# A nanobody against VacJ, swap by swap

The starting nanobody was modelled with CDR2 lying across VacJ's M40–E49 stretch, while CDR1 and CDR3 met target residues W79–T83. The target protein comes from a Cytophagales bacterium. All structures and binding effects here were computed, and only experiments could confirm them.

Target sequence, possibly a single domain: MKITPIQDPGEEPLTVNRGIITVIPKQPFFEWFNKLAPDMPVQLEEFKENNGYLVTGNFADWEKVLKDNYRTMFENELWGMWTEPADWPVPRTFGLFKDWFDTKVSAIVYDLGSGPLQQQRG

Starting nanobody: QVQLQESGGGLVQAGGSLRLSCAASGTLIFRYHMGWYRQAPGKEREFVAAIIRRGPANYADSVKGRFTISRDNAKNTVYLQMNSLKPEDTAVYYCAVFRGGGRLDVPVEYWGQGTQVTVSS

Folding the sequences together gives this model.
Amino acid sequence: MKITPIQDPGEEPLTVNRGIITVIPKQPFFEWFNKLAPDMPVQLEEFKENNGYLVTGNFADWEKVLKDNYRTMFENELWGMWTEPADWPVPRTFGLFKDWFDTKVSAIVYDLGSGPLQQQRG
Amino acid sequence: QVQLQESGGGLVQAGGSLRLSCAASGTLIFRYHMGWYRQAPGKEREFVAAIIRRGPANYADSVKGRFTISRDNAKNTVYLQMNSLKPEDTAVYYCAVFRGGGRLDVPVEYWGQGTQVTVSS
């Protein structure tokens, strides 16, 4: 199938062969950060963006997809705010993940960009 | 490898305004908390402002209401808008980047070279 940007009326945008999980931090996440960095507090309402995670899996069973990926997502959310793992919550169970984060999921992700998707490391 | 270059400093009369810029190379600033510090002659380097990755800005009490930190991820640049400048704001201003933690609790990962701000009465 040829991947083409939307230029004509009536064509559906192209999709990618991934689902997406959007991770939305909840109050416990902010309480954790604010305890570590009390001079620079963050309120839940002040967060400007939420991270999206492209995933594969059986999207008829989102609970399993979340359970297979939560550890990576949890660690990445913590790392983005505090780089010392000794100060991260332990144990980082799936139950704790669900207490600290809401998620929004989609099996369909439209790619409105031009050119091929690229992956990068920092 | 990572470099921070400040600009926009200079001489200004009290009550005036300046906008400092900190252009980053060798990394993408959206991955970091960003800060501004300053050092007056004979004094210790002190915190001015920080912007938390994905979050709000925080300010030293001495600059609240007068200074605004912001970032433009597309230009890989952080700014410090300084209004209502006072002679006490005279200092070399340094850009700083760090990942994780409050501005006082973690080492700054990278410092800029500094830009002089002089406020005359």

Numbering runs sequentially along each chain, without an antibody scheme. Swaps always refer to the binder, and each step was made on the running best and compared with it.

## CDR1 and CDR3 near target W79–T83

The first step was R99W/D105H, both in CDR3. R99 had rested against target W79 and T83, while D105 had no lasting contact. Predicted binding was reduced. The variant could not be placed reliably, so the cause stayed open, though a rigid tryptophan may have fitted less easily than a flexible arginine.

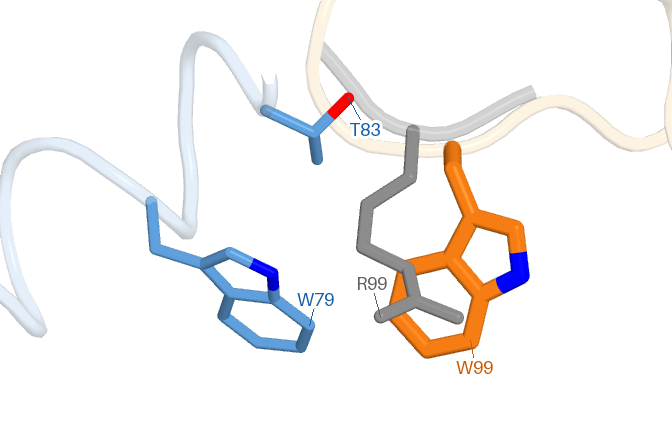
R99W beside target W79 and T83, with the old side chain in gray, the new one in orange and target residues in blue. In every panel, a dashed line is a polar contact in that particular model; the text goes by what most predictions agree on, which may be fewer bonds.

Next came H33N/G101L. In CDR1, H33 had touched target M81 and hydrogen-bonded to its backbone; in CDR3, G101 had grazed target F33, A37, M81 and W82. This pair was expected to hurt binding. With no dependable model of the complex, neither swap could be singled out.

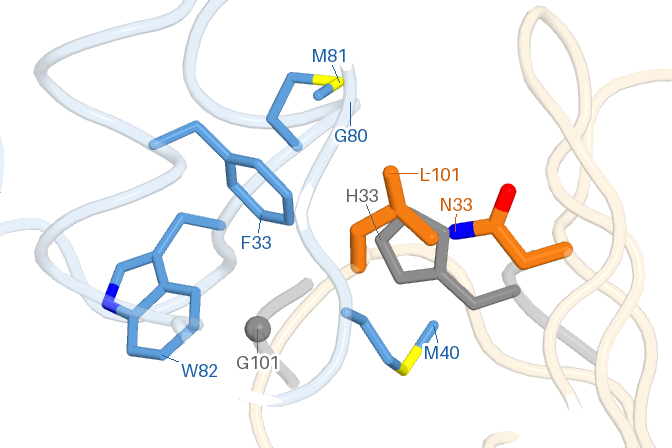
H33N/G101L with target F33, M40, G80, M81 and W82.

## CDR2 and its neighbors around target M40

N58H/R99L replaced a CDR2 asparagine that lay against target M40, along with the arginine on target W79 and T83. Predicted binding improved, and this became the running best. H58 kept the M40 contact, reached target P41 and hydrogen-bonded to its backbone, while L99 only brushed T83. A ring offering both packing and a polar bond plausibly suited that spot, though the leucine may also have contributed.

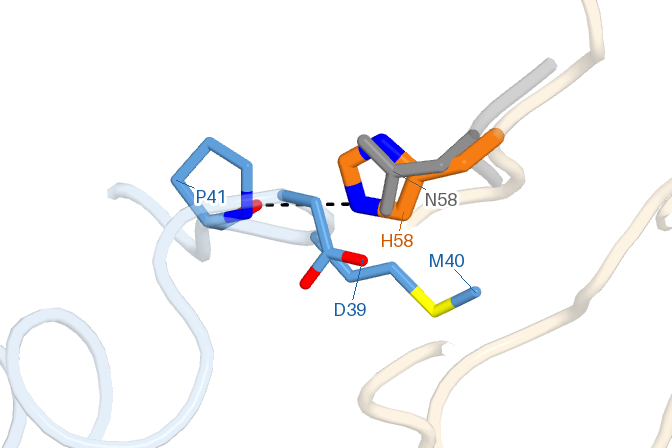
N58H next to target D39, M40 and P41.

R31Y/I52A altered CDR1's R31, which touched target G122, and CDR2's I52, which sat on target M40 and V42. Predicted binding fell sharply. No trustworthy pose emerged; alanine may have been too small to cover those hydrophobic residues, but the tyrosine's role was unknown.

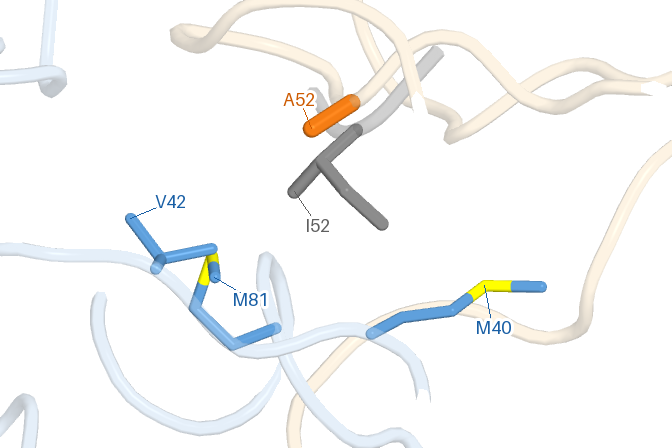
I52A laid onto the earlier design's pose, near target M40, V42 and M81.

I52W/G101L changed the same isoleucine on target M40 and V42, plus the glycine that now just skimmed target W82. The pair was expected to help and was carried forward. The pose shifted, bringing W52 against target F33 and M81, and L101 against target F33, M40 and W82. The L101 backbone also hydrogen-bonded to target M81 and T83.

Elsewhere, binder R53 gained a salt bridge to target E49 and a hydrogen bond to target N51, and H33 traded target M81 for the backbone of target G80. Binder R31 left target G122, and R54 lost its bond to the target E49 backbone. The two larger side chains probably filled a shared hydrophobic patch. Since G101L had also appeared in a rejected pair, its value may have depended on the surrounding residues.

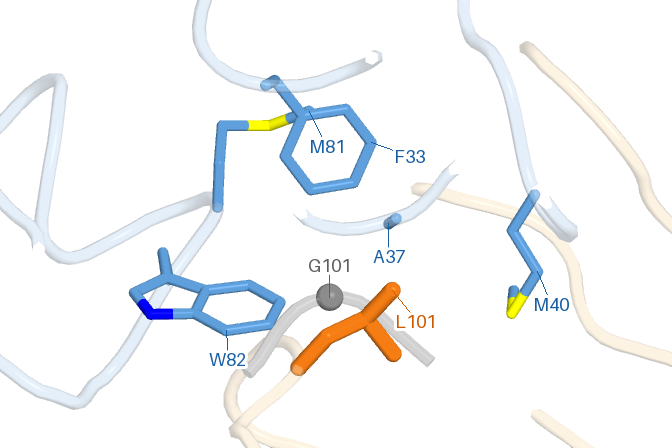
G101L among target F33, A37, M40, M81 and W82.

## CDR3 along target W82–E84

G102M/P107K replaced a glycine in faint contact with target W82 and E84, and a proline resting on target T83. Predicted binding was essentially unchanged, so the running best stood. M102 leaned on E84 and K107 on T83, but neither added a polar bond, which may explain why the extra length bought nothing.

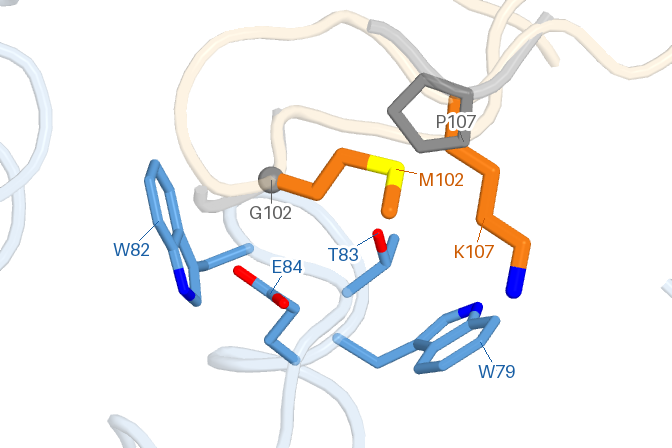
G102M/P107K alongside target W79, W82, T83 and E84.

In Y32N/D105G, CDR1's Y32 had no consistent target contact, and D105 lay near the similarly charged target E84. The result was improved predicted binding and a new running best. Neither new residue held a contact. Removing repulsion between carboxylates was a likely reason, although a change in loop shape from either swap was also possible.

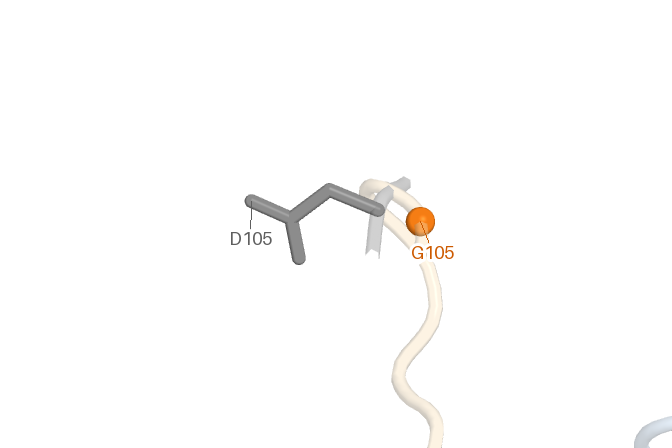
D105G, with no target residue close enough to be drawn.

G102T/P107D revisited the glycine bordering target W82–E84 and the proline on target T83. Predicted binding improved, and both swaps were kept. T102 settled against E84, D107 hydrogen-bonded to T83, and binder R103 gained contact with W82, although L101 lost one backbone bond to T83. Unlike the earlier methionine and lysine, these short polar residues supplied a side-chain hydrogen bond, perhaps the deciding difference.

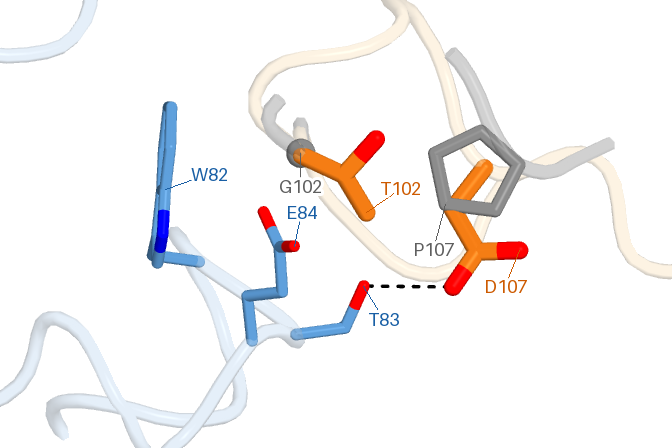
G102T/P107D by target W82, T83 and E84.

G100A/T102S added a methyl group to a glycine that lightly touched target M81 and T83, and removed one from the threonine on target E84. Together they were expected to hurt. A100 met M81, S102 stayed on E84, L101 regained its bond to T83, and binder R103 formed a salt bridge with E84. However, W52 lost target M40 and R103 lost target W82, suggesting that the new contacts came at the cost of more useful packing.

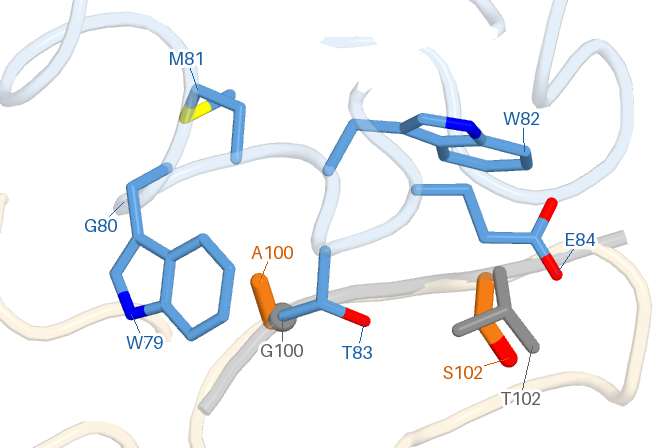
G100A/T102S against the target stretch from W79 to E84.

## Contacts across the CDR loops

H58R/L101A changed the histidine on target M40 and P41 and the leucine nestled among target F33, M40 and W82. Predicted binding dropped. R58 kept the P41 backbone bond and gained a salt bridge to target E46, but no longer packed against P41. A101 kept its backbone bonds yet lost M40, while W52 lost target V42 and binder P56 reached target F47. The added charge pair apparently could not offset the thinner hydrophobic packing.

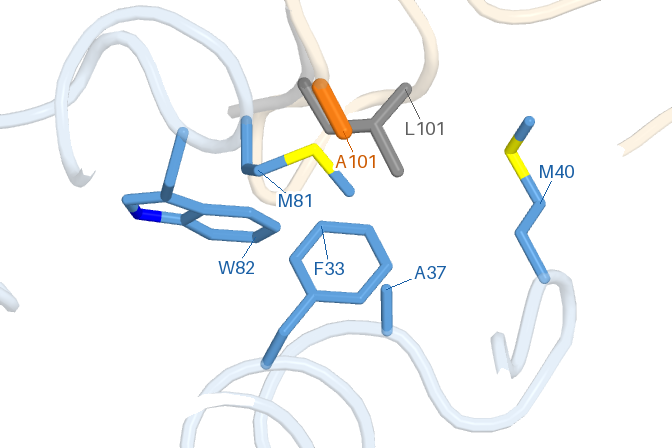
L101A facing target F33, A37, M40, M81 and W82.

H33N/R103H exchanged the histidine bonded to target G80 and an arginine that touched target W82, bonded through its backbone to target E84 and formed a salt bridge with target D87. Predicted binding stayed about level, and the pair was not adopted. N33 only grazed G80, while H103 kept the same partners, now hydrogen-bonding to D87. W52 lost target M40 and V42, and P56 gained target F47. Neither the G80 bond nor the salt bridge seemed essential here, and the lost W52 contacts were evidently an imperfect guide.

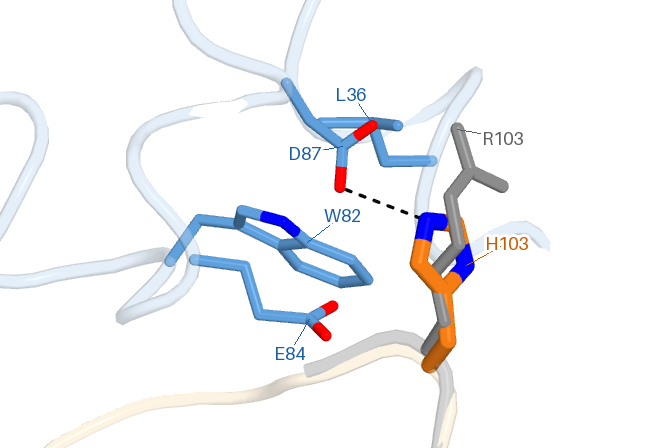
R103H near target L36, W82, E84 and D87.

G100L/T102I put larger hydrophobic residues in place of the glycine beside target M81 and T83 and the threonine on target E84. Predicted binding was greatly reduced, and no reliable pose was found. Given the earlier alanine variant, position 100 may have had little room or needed glycine's flexibility, though neither step tested it alone.

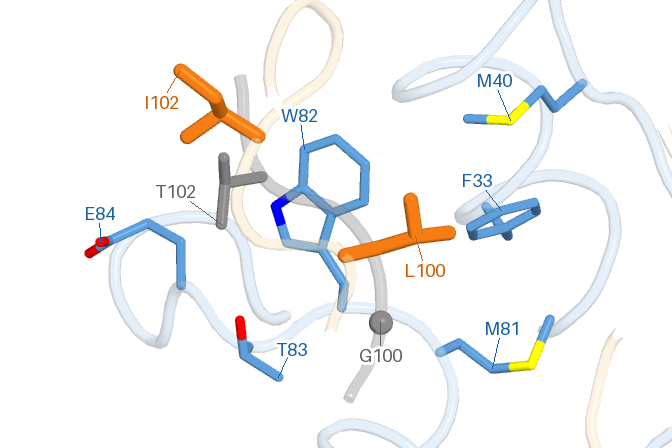
G100L/T102I with target F33, M40 and M81–E84.

R54S/T102P changed that threonine again, together with CDR2's R54. This arginine lay on target F47 and E49, paired backbones with target K48 and formed a salt bridge with target E77. The pair was expected to hurt badly. The model offered no convincing placement; serine would lack the reach and charge for E77, and proline may have distorted CDR3.

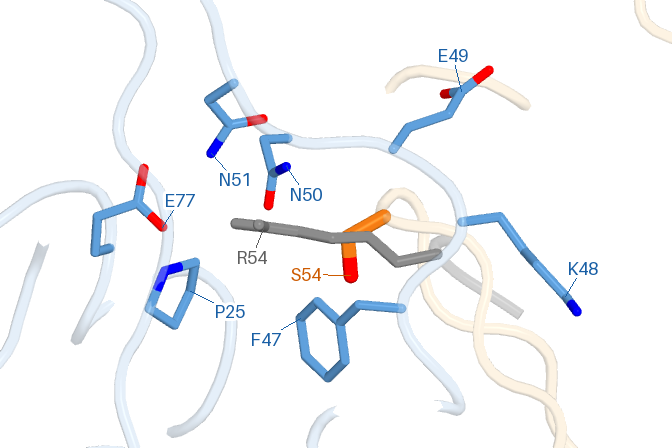
R54S amid target P25, F47–N51 and E77.

R54L/D107S replaced the same arginine and the aspartate hydrogen-bonded to target T83. A large loss of predicted binding followed. L54 retained target K48 and E49 but lost F47 and the E77 salt bridge, and S107 scarcely reached T83. Binder W52 and P56 picked up F47, evidently without compensating. Both steps that removed R54 pointed to its importance, though each included another swap.

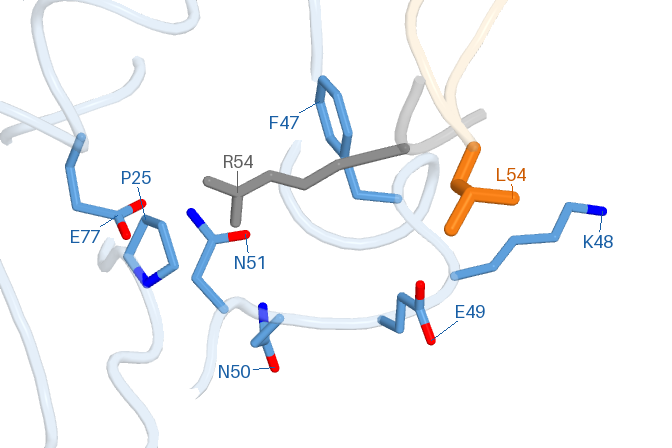
R54L amid target P25, F47–N51 and E77.

W52A/L101G trimmed the tryptophan that by now spanned target F33, M40, V42 and M81, and the leucine on target F33, M40 and W82. Predicted binding was much reduced. The complex could no longer be modelled with confidence, consistent with these side chains jointly anchoring it.

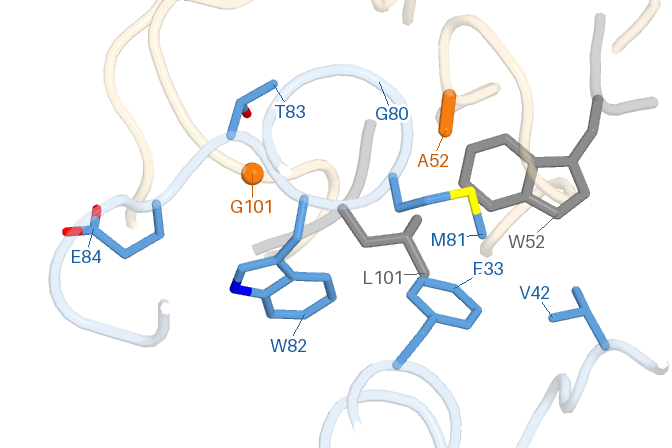
W52A/L101G with target F33, V42 and G80–E84.

H33K/L99N altered the histidine bonded to the target G80 backbone and a leucine at the fringe of target W79, G80 and T83. This was expected to hurt substantially. K33 touched G80 without the hydrogen bond, N99 remained peripheral, and W52 lost target M40. Similar losses had been tolerated with H33N/R103H, so the contacts did not explain the size of the drop.

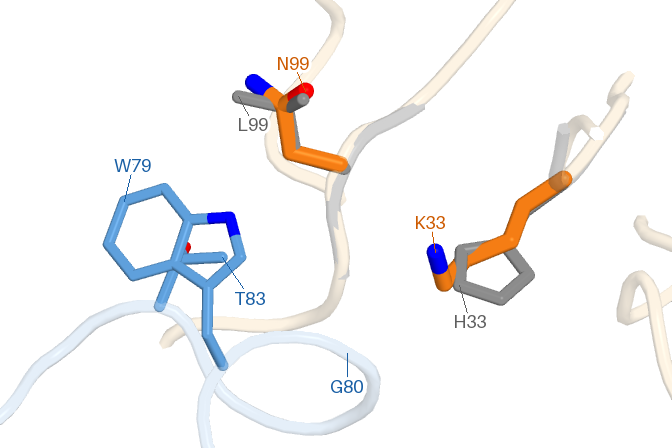
H33K/L99N beside target W79, G80 and T83.

## What VacJ wants from a binder

The best design overall arose at the G102T/P107D step and carried Y32N/I52W/N58H/R99L/G101L/G102T/D105G/P107D. Its predicted binding was much improved over the start, with a confidently modelled interface.

Its sequence: QVQLQESGGGLVQAGGSLRLSCAASGTLIFRNHMGWYRQAPGKEREFVAAIWRRGPAHYADSVKGRFTISRDNAKNTVYLQMNSLKPEDTAVYYCAVFLGLTRLGVDVEYWGQGTQVTVSS

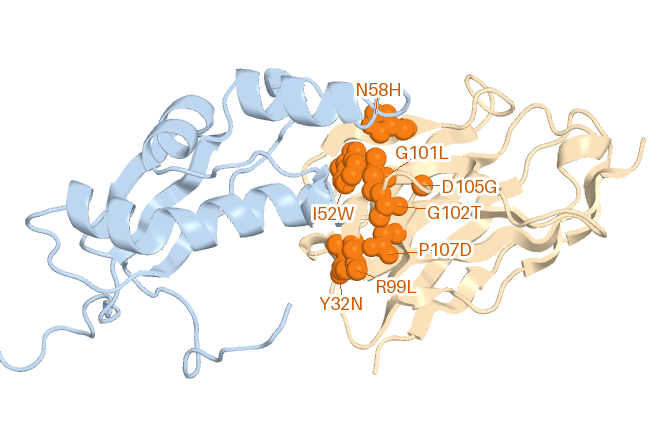
The whole final complex, with the target in pale blue, the binder in pale orange and side chains that differ from the start as orange spheres.

The predictions favored large hydrophobic residues at binder positions 52 and 101, tryptophan and leucine, covering target F33, M40, V42, M81 and W82. Around them, they favored arginine at 54 for target E77, histidine at 58 for target M40 and P41, and threonine at 102 with aspartate at 107 along target T83 and E84. Binder R53 supplied further polar contacts, and either arginine or histidine at 103 could reach target D87.

Since every swap was tested in a pair, the cautions are inferences. The predictions argued against shrinking 52 or 101, replacing R54, enlarging G100, combining lysine at 33 with asparagine at 99, or leaving an acidic residue at 105 near target E84.